# Changing a minibinder against Coil containing protein

The site on Coil containing protein poses a mixed chemical problem. Aliphatic side chains lie among acidic ones, and much of the surface is loop, with backbone groups open to water. A binder has to cover the greasy parts while giving new partners to any polar groups it buries.

The target sequence is: MKTKLLLALLNTNLKTVGVQFKDHNGQPFGKVYTYKTDIKELEVGDEVVVDAPSTGLTVVVVSELHDIADLDEKATFEYKWIVAKVDTAAHKERLEKEEELAKEFAVIQRKVKQVKMIENLKASLGYGKDDKCEELEALIAKITAQ

The starting binder, a helical miniprotein of 89 residues, is: GRRARLRRRRRRANLSFPLRPEDRPEGGYSEDQLEFAAELIVGWWPAPPERRERAVENQVEYSRRKRGLSPEEAERFRRALLEAYEAAD

Predicted complex (target, then binder):
């Protein structure tokens, strides 16, 4: 009977995992709860969604990968399913692109400030846009070095 | 392929599976039992190369707790898991 159950479960890819709910800091804590899954690739630390009675769809953390020797017929009928694995790759890409753009804008803003400072200095001293002298170039160098 | 190999191994090793404390032979689990369990686990929970070391560590720790593996058995099991991951590539 156990051998037949094992062979049937291998054919259906039915597995169980232990999960933990998160505390308010996002850390796994408390009791390990068993859920069933057919997701092929999970590891300890992965986030998955479960349908909890009190909270609905809830993100939990995989803390145990159960082996085939622990599986029994009870798991098929008593445990609830993992709803889905969380995938944040696209979200991380958006954040990286946004951070890169912010860095580019900061550089541009600094250059615009420098140009505006130089223009204001020239105007205050009575110089035209293209005027140069040794004293003016020294002042511009101080501003550009900041 | 790999599925067919597992089916043939299950058929041959039916008397020596699984790694349960109640089925533990006197003198501990054999290398064949540890190797068979490792092959099943790798097929049950595949891992890409970058995650294998952690996957092996987690499985050894889980099995040591659940199966009561001796330190020697745990080390043999670790090696068997690594070999099974390599063979699955």
């Amino acid at each position: 009977m156990k051998t037949k159950l094992l062979l049937a479960l291998l054919n259906t890819n039915l597995k169980t995992v232990g999960v933990q709910f998160k505390d308010h800091n996002g850390q796994p804590f408390g009791k390990v709860y068993t859920y069933k899954t057919d997701i092929k690739e999970l590891e300890v630390g992965d986030e998955v969604v479960v349908d909890a009675p009190s909270t609905g769809l809830t993100v939990v953390v995989v803390s145990e990968l159960h082996d085939i020797a622990d599986l029994d017929e009870k798991a098929t009928f008593e445990y609830k399913w993992i709803v889905a694995k969380v995938d944040t790759a696209a979200h991380k890409e958006r954040l990286e692109k946004e951070e890169e753009l912010a860095k580019e804008f900061a550089v541009i803003q600094r250059k615009v400030k420098q140009v505006k400072m130089i223009e204001n200095l020239k105007a205050s001293l009575g110089y035209g846009k293209d005027d140069k002298c040794e004293e003016l170039e020294a002042l511009i160098a101080k501003i550009t070095a900041q | 392929g790999r599925r067919a190999r597992l089916r043939r191994r299950r058929r041959r090793a039916n008397l020596s599976f699984p790694l349960r404390p109640e089925d533990r032979p006197e003198g501990g689990y054999s290398e064949d039992q540890l190797e068979f369990a490792a092959e099943l686990i790798v097929g049950w929970w595949p891992a890409p190369p970058e995650r294998r070391e952690r996957a092996v560590e987690n499985q050894v720790e889980y099995s040591r707790r659940k199966r009561g593996l001796s330190p020697e058995e745990a080390e043999r099991f670790r090696r068997a898991l690594l070999e099974a991951y390599e063979a699955a590539d």

Every structure here is a model's prediction and every outcome is its rating of the interface, with neither confirmed by experiment.

At the start, binder F17, L40 and I41 lie against the target loop that runs from D67 to A69, while binder W44 and W45 meet target K15 and H66. The binder's third helix offers R51, R65 and R67 to acidic side chains. Each design is compared with the baseline, meaning the best design so far, and its changes are kept only if it replaces that baseline.

1. W45Y changes a binder loop residue that rests against target K15, V17, L42 and L65 and hydrogen bonds to the backbone of target H66. The design is predicted to bind far worse, and the model cannot place it reliably on the target. Tyrosine is also aromatic and can donate a hydrogen bond, but its smaller ring and differently placed donor probably cannot cover the patch and reach the backbone at once.

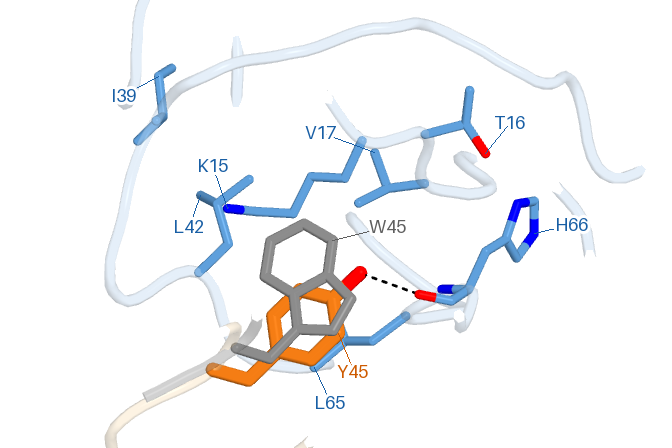
W45Y is shown near target K15, V17, L42, L65 and H66, with the old side chain gray, the new one orange and target residues blue. Here and below, any dashes link polar atoms that lie close in one sampled model; only those that persist from model to model count as bonds in the text.

2. R7Q+E22Y+R51P alters two binder residues with no lasting target contact, along with R51, which forms salt bridges from the third helix to target E41 and E43. Computed binding goes down sharply, and no dependable complex emerges. Proline is the natural suspect, since it removes the charge and tends to disrupt a helix, but the three changes are not tested apart.

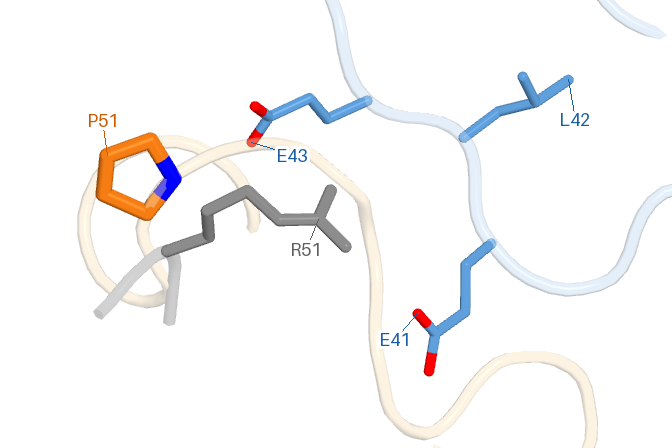
R51P is shown beside target E41, L42 and E43, with the variant overlaid on the baseline pose.

3. Y62S takes away a ring on the binder's third helix that lies against target E64, H66 and D70 and hydrogen bonds to D70. Predicted affinity is lower, and the binder's position becomes uncertain. Serine keeps a hydroxyl, but it is probably too short to supply either the reach or the broad face of tyrosine.

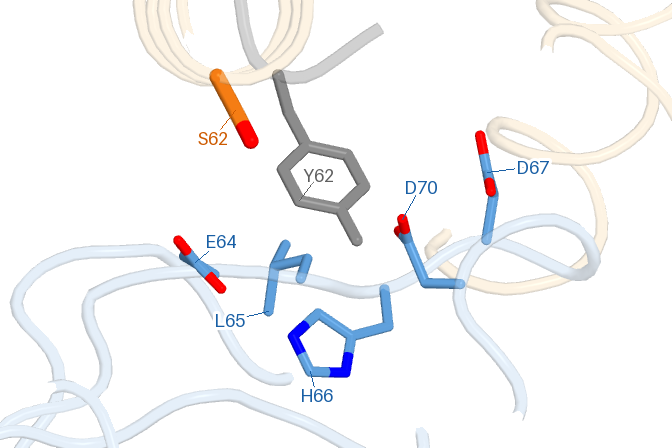
Y62S appears with target E64, H66, D67 and D70.

4. N58R puts a long, charged side chain where the binder's third helix touches target V44. Predicted binding is reduced. The arginine still touches V44, but neighboring binder Q59 loses its hydrogen bond to the backbone of target L65. The cost may therefore be indirect, with the larger residue unsettling the contact next door.

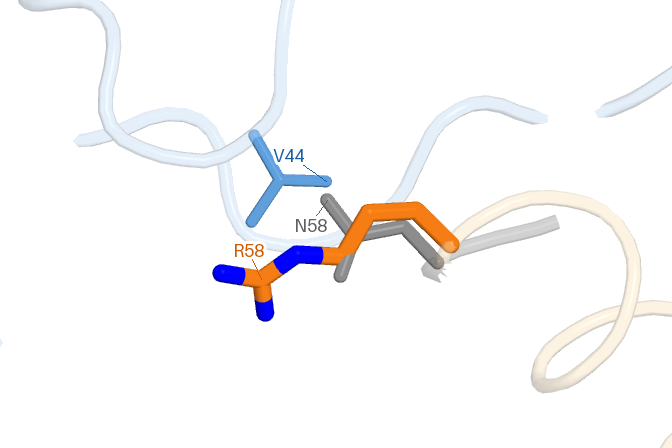
N58R is shown next to target V44.

5. W45S puts a small polar residue in place of the binder tryptophan that spans target K15, V17, L42 and L65 and bonds to the H66 backbone. The design is predicted to bind much worse, with no trustworthy bound arrangement. Taken with the tyrosine result, this suggests that the patch suits the size and shape of the whole indole ring.

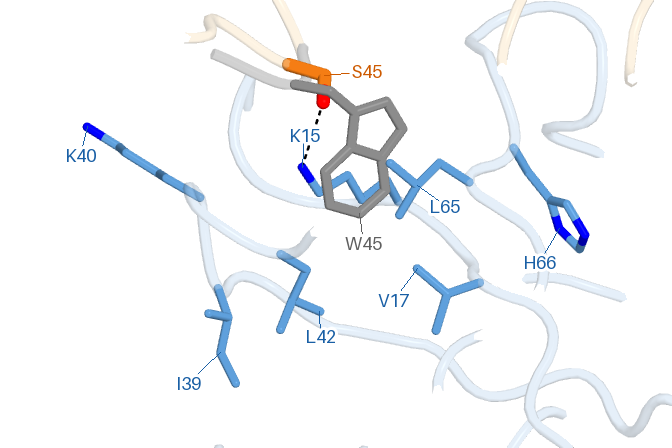
W45S is shown among target K15, V17, L42, L65 and H66.

6. R10K exchanges one positive residue for another in the binder's first helix, at a position without a persistent target contact. Computed binding goes down, and the model is no longer sure where the binder sits. The contacts do not explain this result.

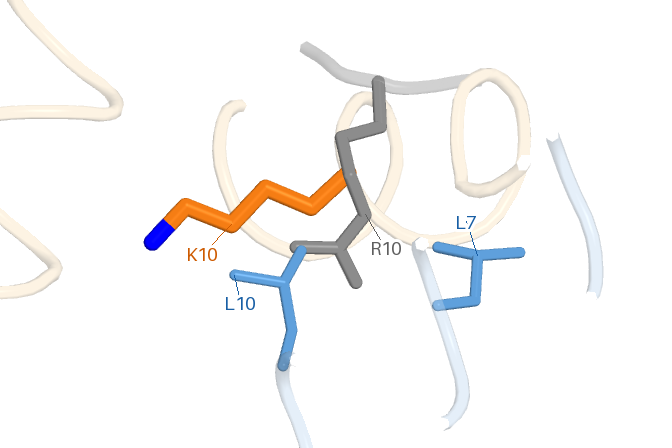
R10K is shown with target L7 and L10, with the variant superimposed on the baseline pose.

7. W44F+P46W+Q59H changes three binder residues. W44 makes a backbone hydrogen bond to target K15, bonds to the backbone of target H66, and lies against target K15, D67, I68 and L71. Binder P46 grazes target K15, K40 and E41, and binder Q59 bonds to the backbone of target L65. Predicted affinity is far lower, and no reliable placement is found. Lost hydrogen bonds or new bulk in the loop could each contribute, so no single change can be blamed.

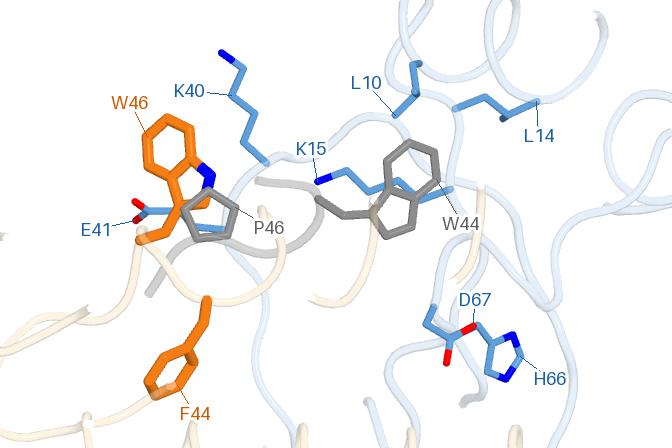
W44F and P46W are overlaid on the baseline pose near target K15, K40, E41, H66 and D67.

8. F17M+W44R+W45L replaces three binder aromatics: F17 on target I68 and A69, W44 between target K15 and the D67 loop, and W45 on the patch around target V17. Predicted binding is greatly reduced, and the complex is too uncertain to read contacts from. Given the earlier changes at position 45, losing that tryptophan may be explanation enough, so the design says little about the other two changes.

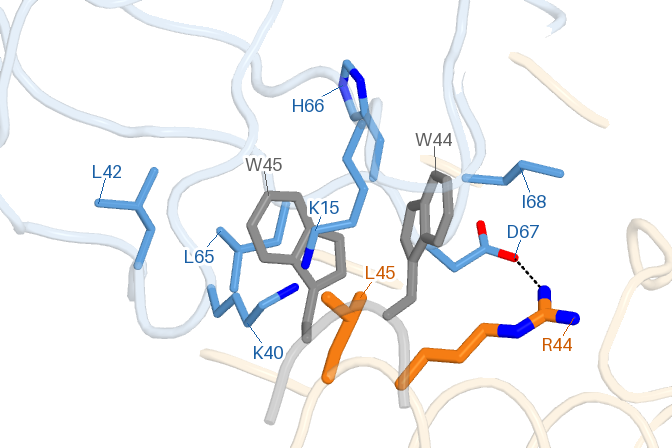
W45L and W44R appear with target K15, L42, L65, H66, D67 and I68.

9. F17I+G43S+E86R changes the binder loop residue that touches target I68 and A69, plus residues in the second and fourth helices that make no regular contact. The design is predicted to bind better and becomes the baseline, with all three changes kept. Binder I17 still meets target I68 and A69, binder P18 now joins it on I68, and S43 and R86 make no regular contact either. A smaller, branched residue may let the loop settle closer, although the gain cannot be assigned to one change.

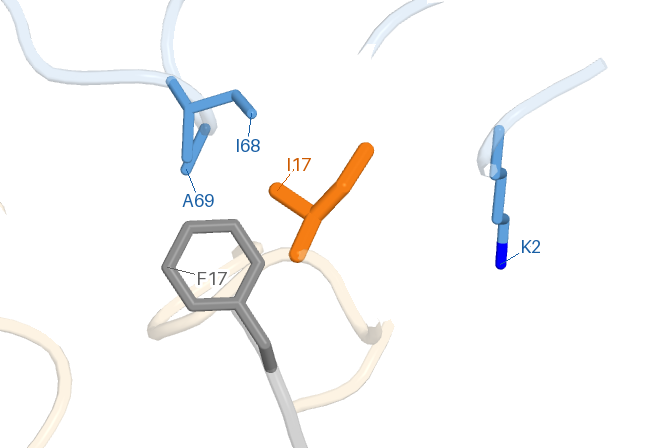
F17I is shown near target K2, I68 and A69, with the old binder laid over the new pose.

10. I17R+W45H+R65K alters the binder's contact with target I68 and A69, its tryptophan on the hydrophobic patch, and its salt bridge to target E64. Computed binding goes down steeply, leaving no credible docking arrangement. Histidine has a ring nitrogen that can donate a hydrogen bond but offers much less nonpolar surface than tryptophan. That fits the other results at position 45, though the accompanying changes may also matter.

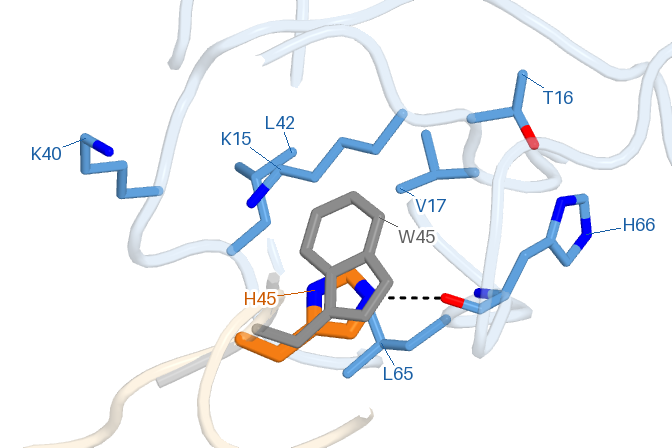
W45H is shown among target K15, V17, L42, L65 and H66.

11. W44K places a flexible, positive side chain at the end of the binder's second helix. In the baseline, the tryptophan lies against target K15, D67 and I68, and its backbone hydrogen bonds to K15. Predicted affinity is higher, and K44 joins the baseline. The lysine keeps the backbone bond, touches target L10 and K15, and hydrogen bonds to the backbone of target L9, L10 and T12, while binder I17 and P18 lose contact with target I68. The likely reason is that an ammonium group suits the backbone carbonyls exposed near the end of a target helix, enough to outweigh the lost packing.

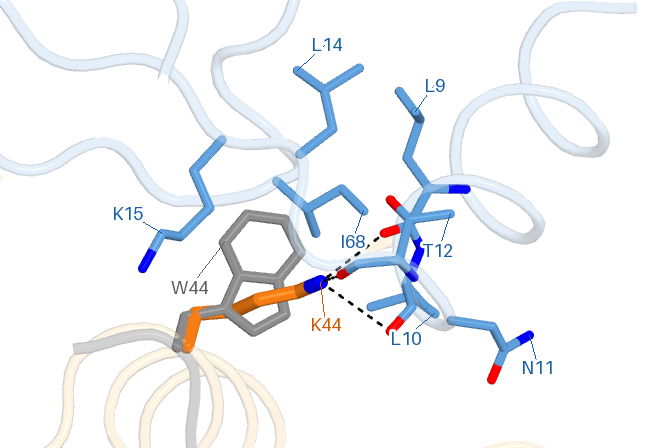
W44K is shown with target L9, L10, T12, K15 and I68.

12. K66Y introduces an aromatic ring on the binder's third helix, where the lysine only brushes target D70. The design is predicted to bind far worse. The tyrosine gains a hydrogen bond to D70, but binder R65 loses its salt bridge to target E64. That loss, together with the removal of a positive charge near an acidic surface, plausibly costs more than the new bond returns.

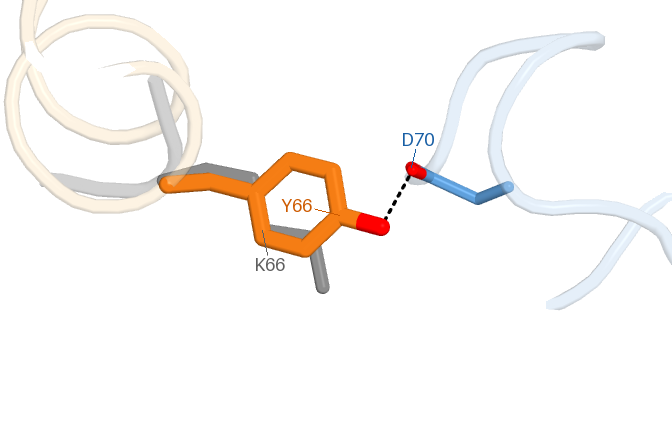
K66Y is shown beside target D70.

13. A37I enlarges a residue in the binder's second helix that scarcely reaches target D67. Predicted binding is improved, and the change is carried into the baseline. Isoleucine now rests against D67, and the binder shifts on the target: binder K44 gains a hydrogen bond to the backbone of target L14, and binder W45 gains contact with target T37. The added bulk seems to fill a gap and seat these other side chains more favorably.

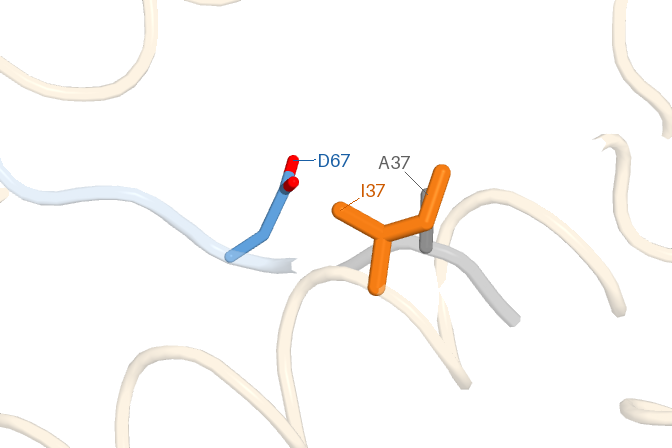
A37I is shown next to target D67.

14. E61A removes a negative charge from the binder's third helix, at a position with no sustained target contact. Predicted binding is essentially unchanged, so the baseline keeps E61. The alanine makes no sustained contact either. Removing an acid might be expected to help against an acidic site, but this one is probably too far away to matter.

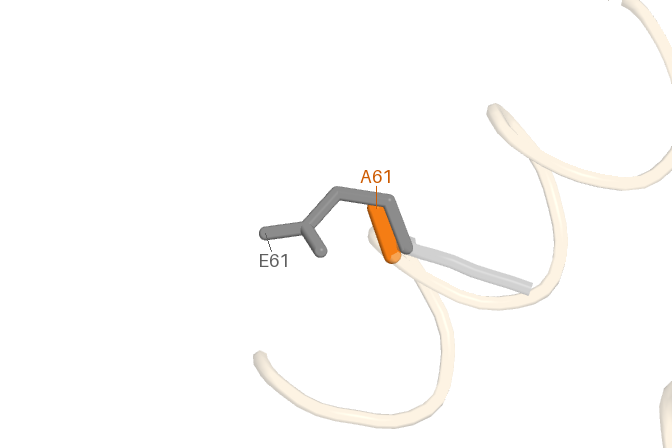
E61A is shown with no target residue close enough to draw.

15. A87E adds a negative charge to the binder's fourth helix, where the alanine does not engage the target. Computed binding stays about level, and the change is not kept. The glutamate also stays clear of the target. Binder K44 loses its packing against target D67, apparently at little cost.

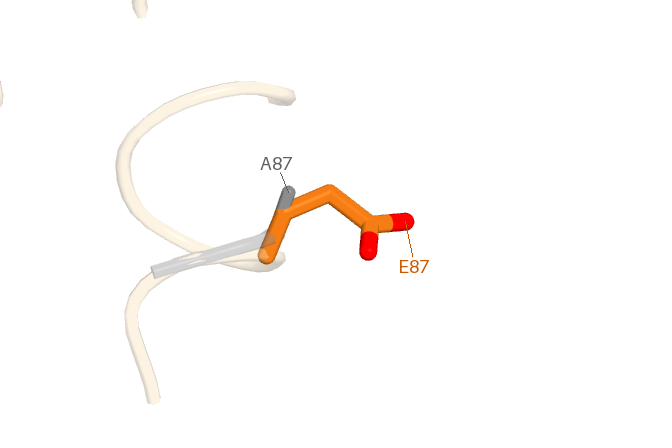
A87E is shown with no target residue in drawing range.

16. L40K puts a charge on the binder's second helix, where leucine lies against target I68. Predicted affinity is lower, and the baseline stands. The lysine only skims target D67, and binder K44 loses its hydrogen bonds to the backbone of target T12 and L14. The nonpolar contact with I68 probably helps hold the helix in position for K44, a role that a charge near D67 does not fill.

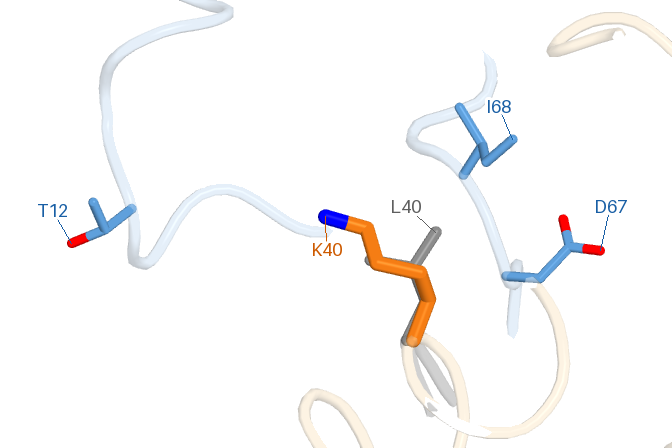
L40K is shown with target T12, D67 and I68.

The best design overall is design 13, which carries F17I+A37I+G43S+W44K+E86R. It is predicted to bind far better than the starting binder, and its interface is modelled with confidence.

Its sequence is: GRRARLRRRRRRANLSIPLRPEDRPEGGYSEDQLEFIAELIVSKWPAPPERRERAVENQVEYSRRKRGLSPEEAERFRRALLEAYRAAD

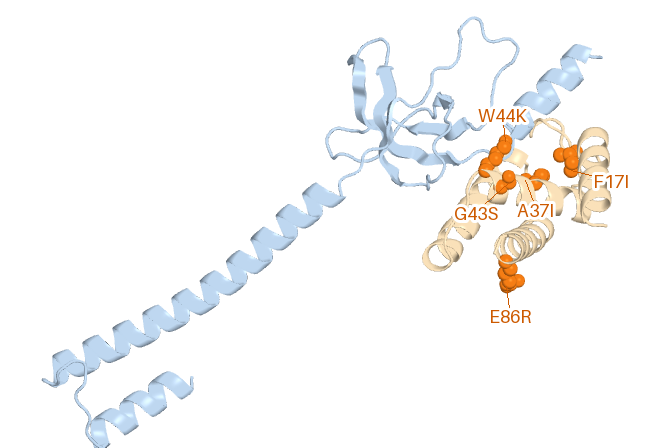
The whole final complex is shown with the target pale blue, the binder pale orange and the side chains that differ from the start as orange spheres.

Against this target, the predictions favor a tryptophan at binder position 45, where it covers target K15, V17, T37, L42 and L65 and hydrogen bonds to the H66 backbone. Every design that replaces it, alone or with other changes, is predicted to bind far worse. At position 44 they prefer lysine to tryptophan, and in the final model it bonds to the backbone of target N11, T12, L14 and D67. Phenylalanine and arginine appear there only in combinations, so their own effects are unknown.

Along target D67 and I68, the predictions favor aliphatic side chains, with binder I37 and I41 on D67 and binder L19 and L40 on I68. On the third helix they favor the ring of binder Y62 against target E64 and H66, and the compact N58 against target V44, beside the bond from binder Q59 to the target L65 backbone. Binder R51, R65 and R67 complete the modelled interface by pairing with target E43, E64 and D67, respectively, although no design changes one of these arginines alone.

The predictions argue against smaller residues at binder positions 45 and 62, lysine at 40, arginine at 58, tyrosine at 66 and, less certainly, proline at 51. They also disfavor lysine at 10, for no visible reason. More broadly, they favor changes that leave the binder well bonded to the target's exposed backbone and paired with its acids, so each new contact has to be weighed against what the rest of the interface gives up.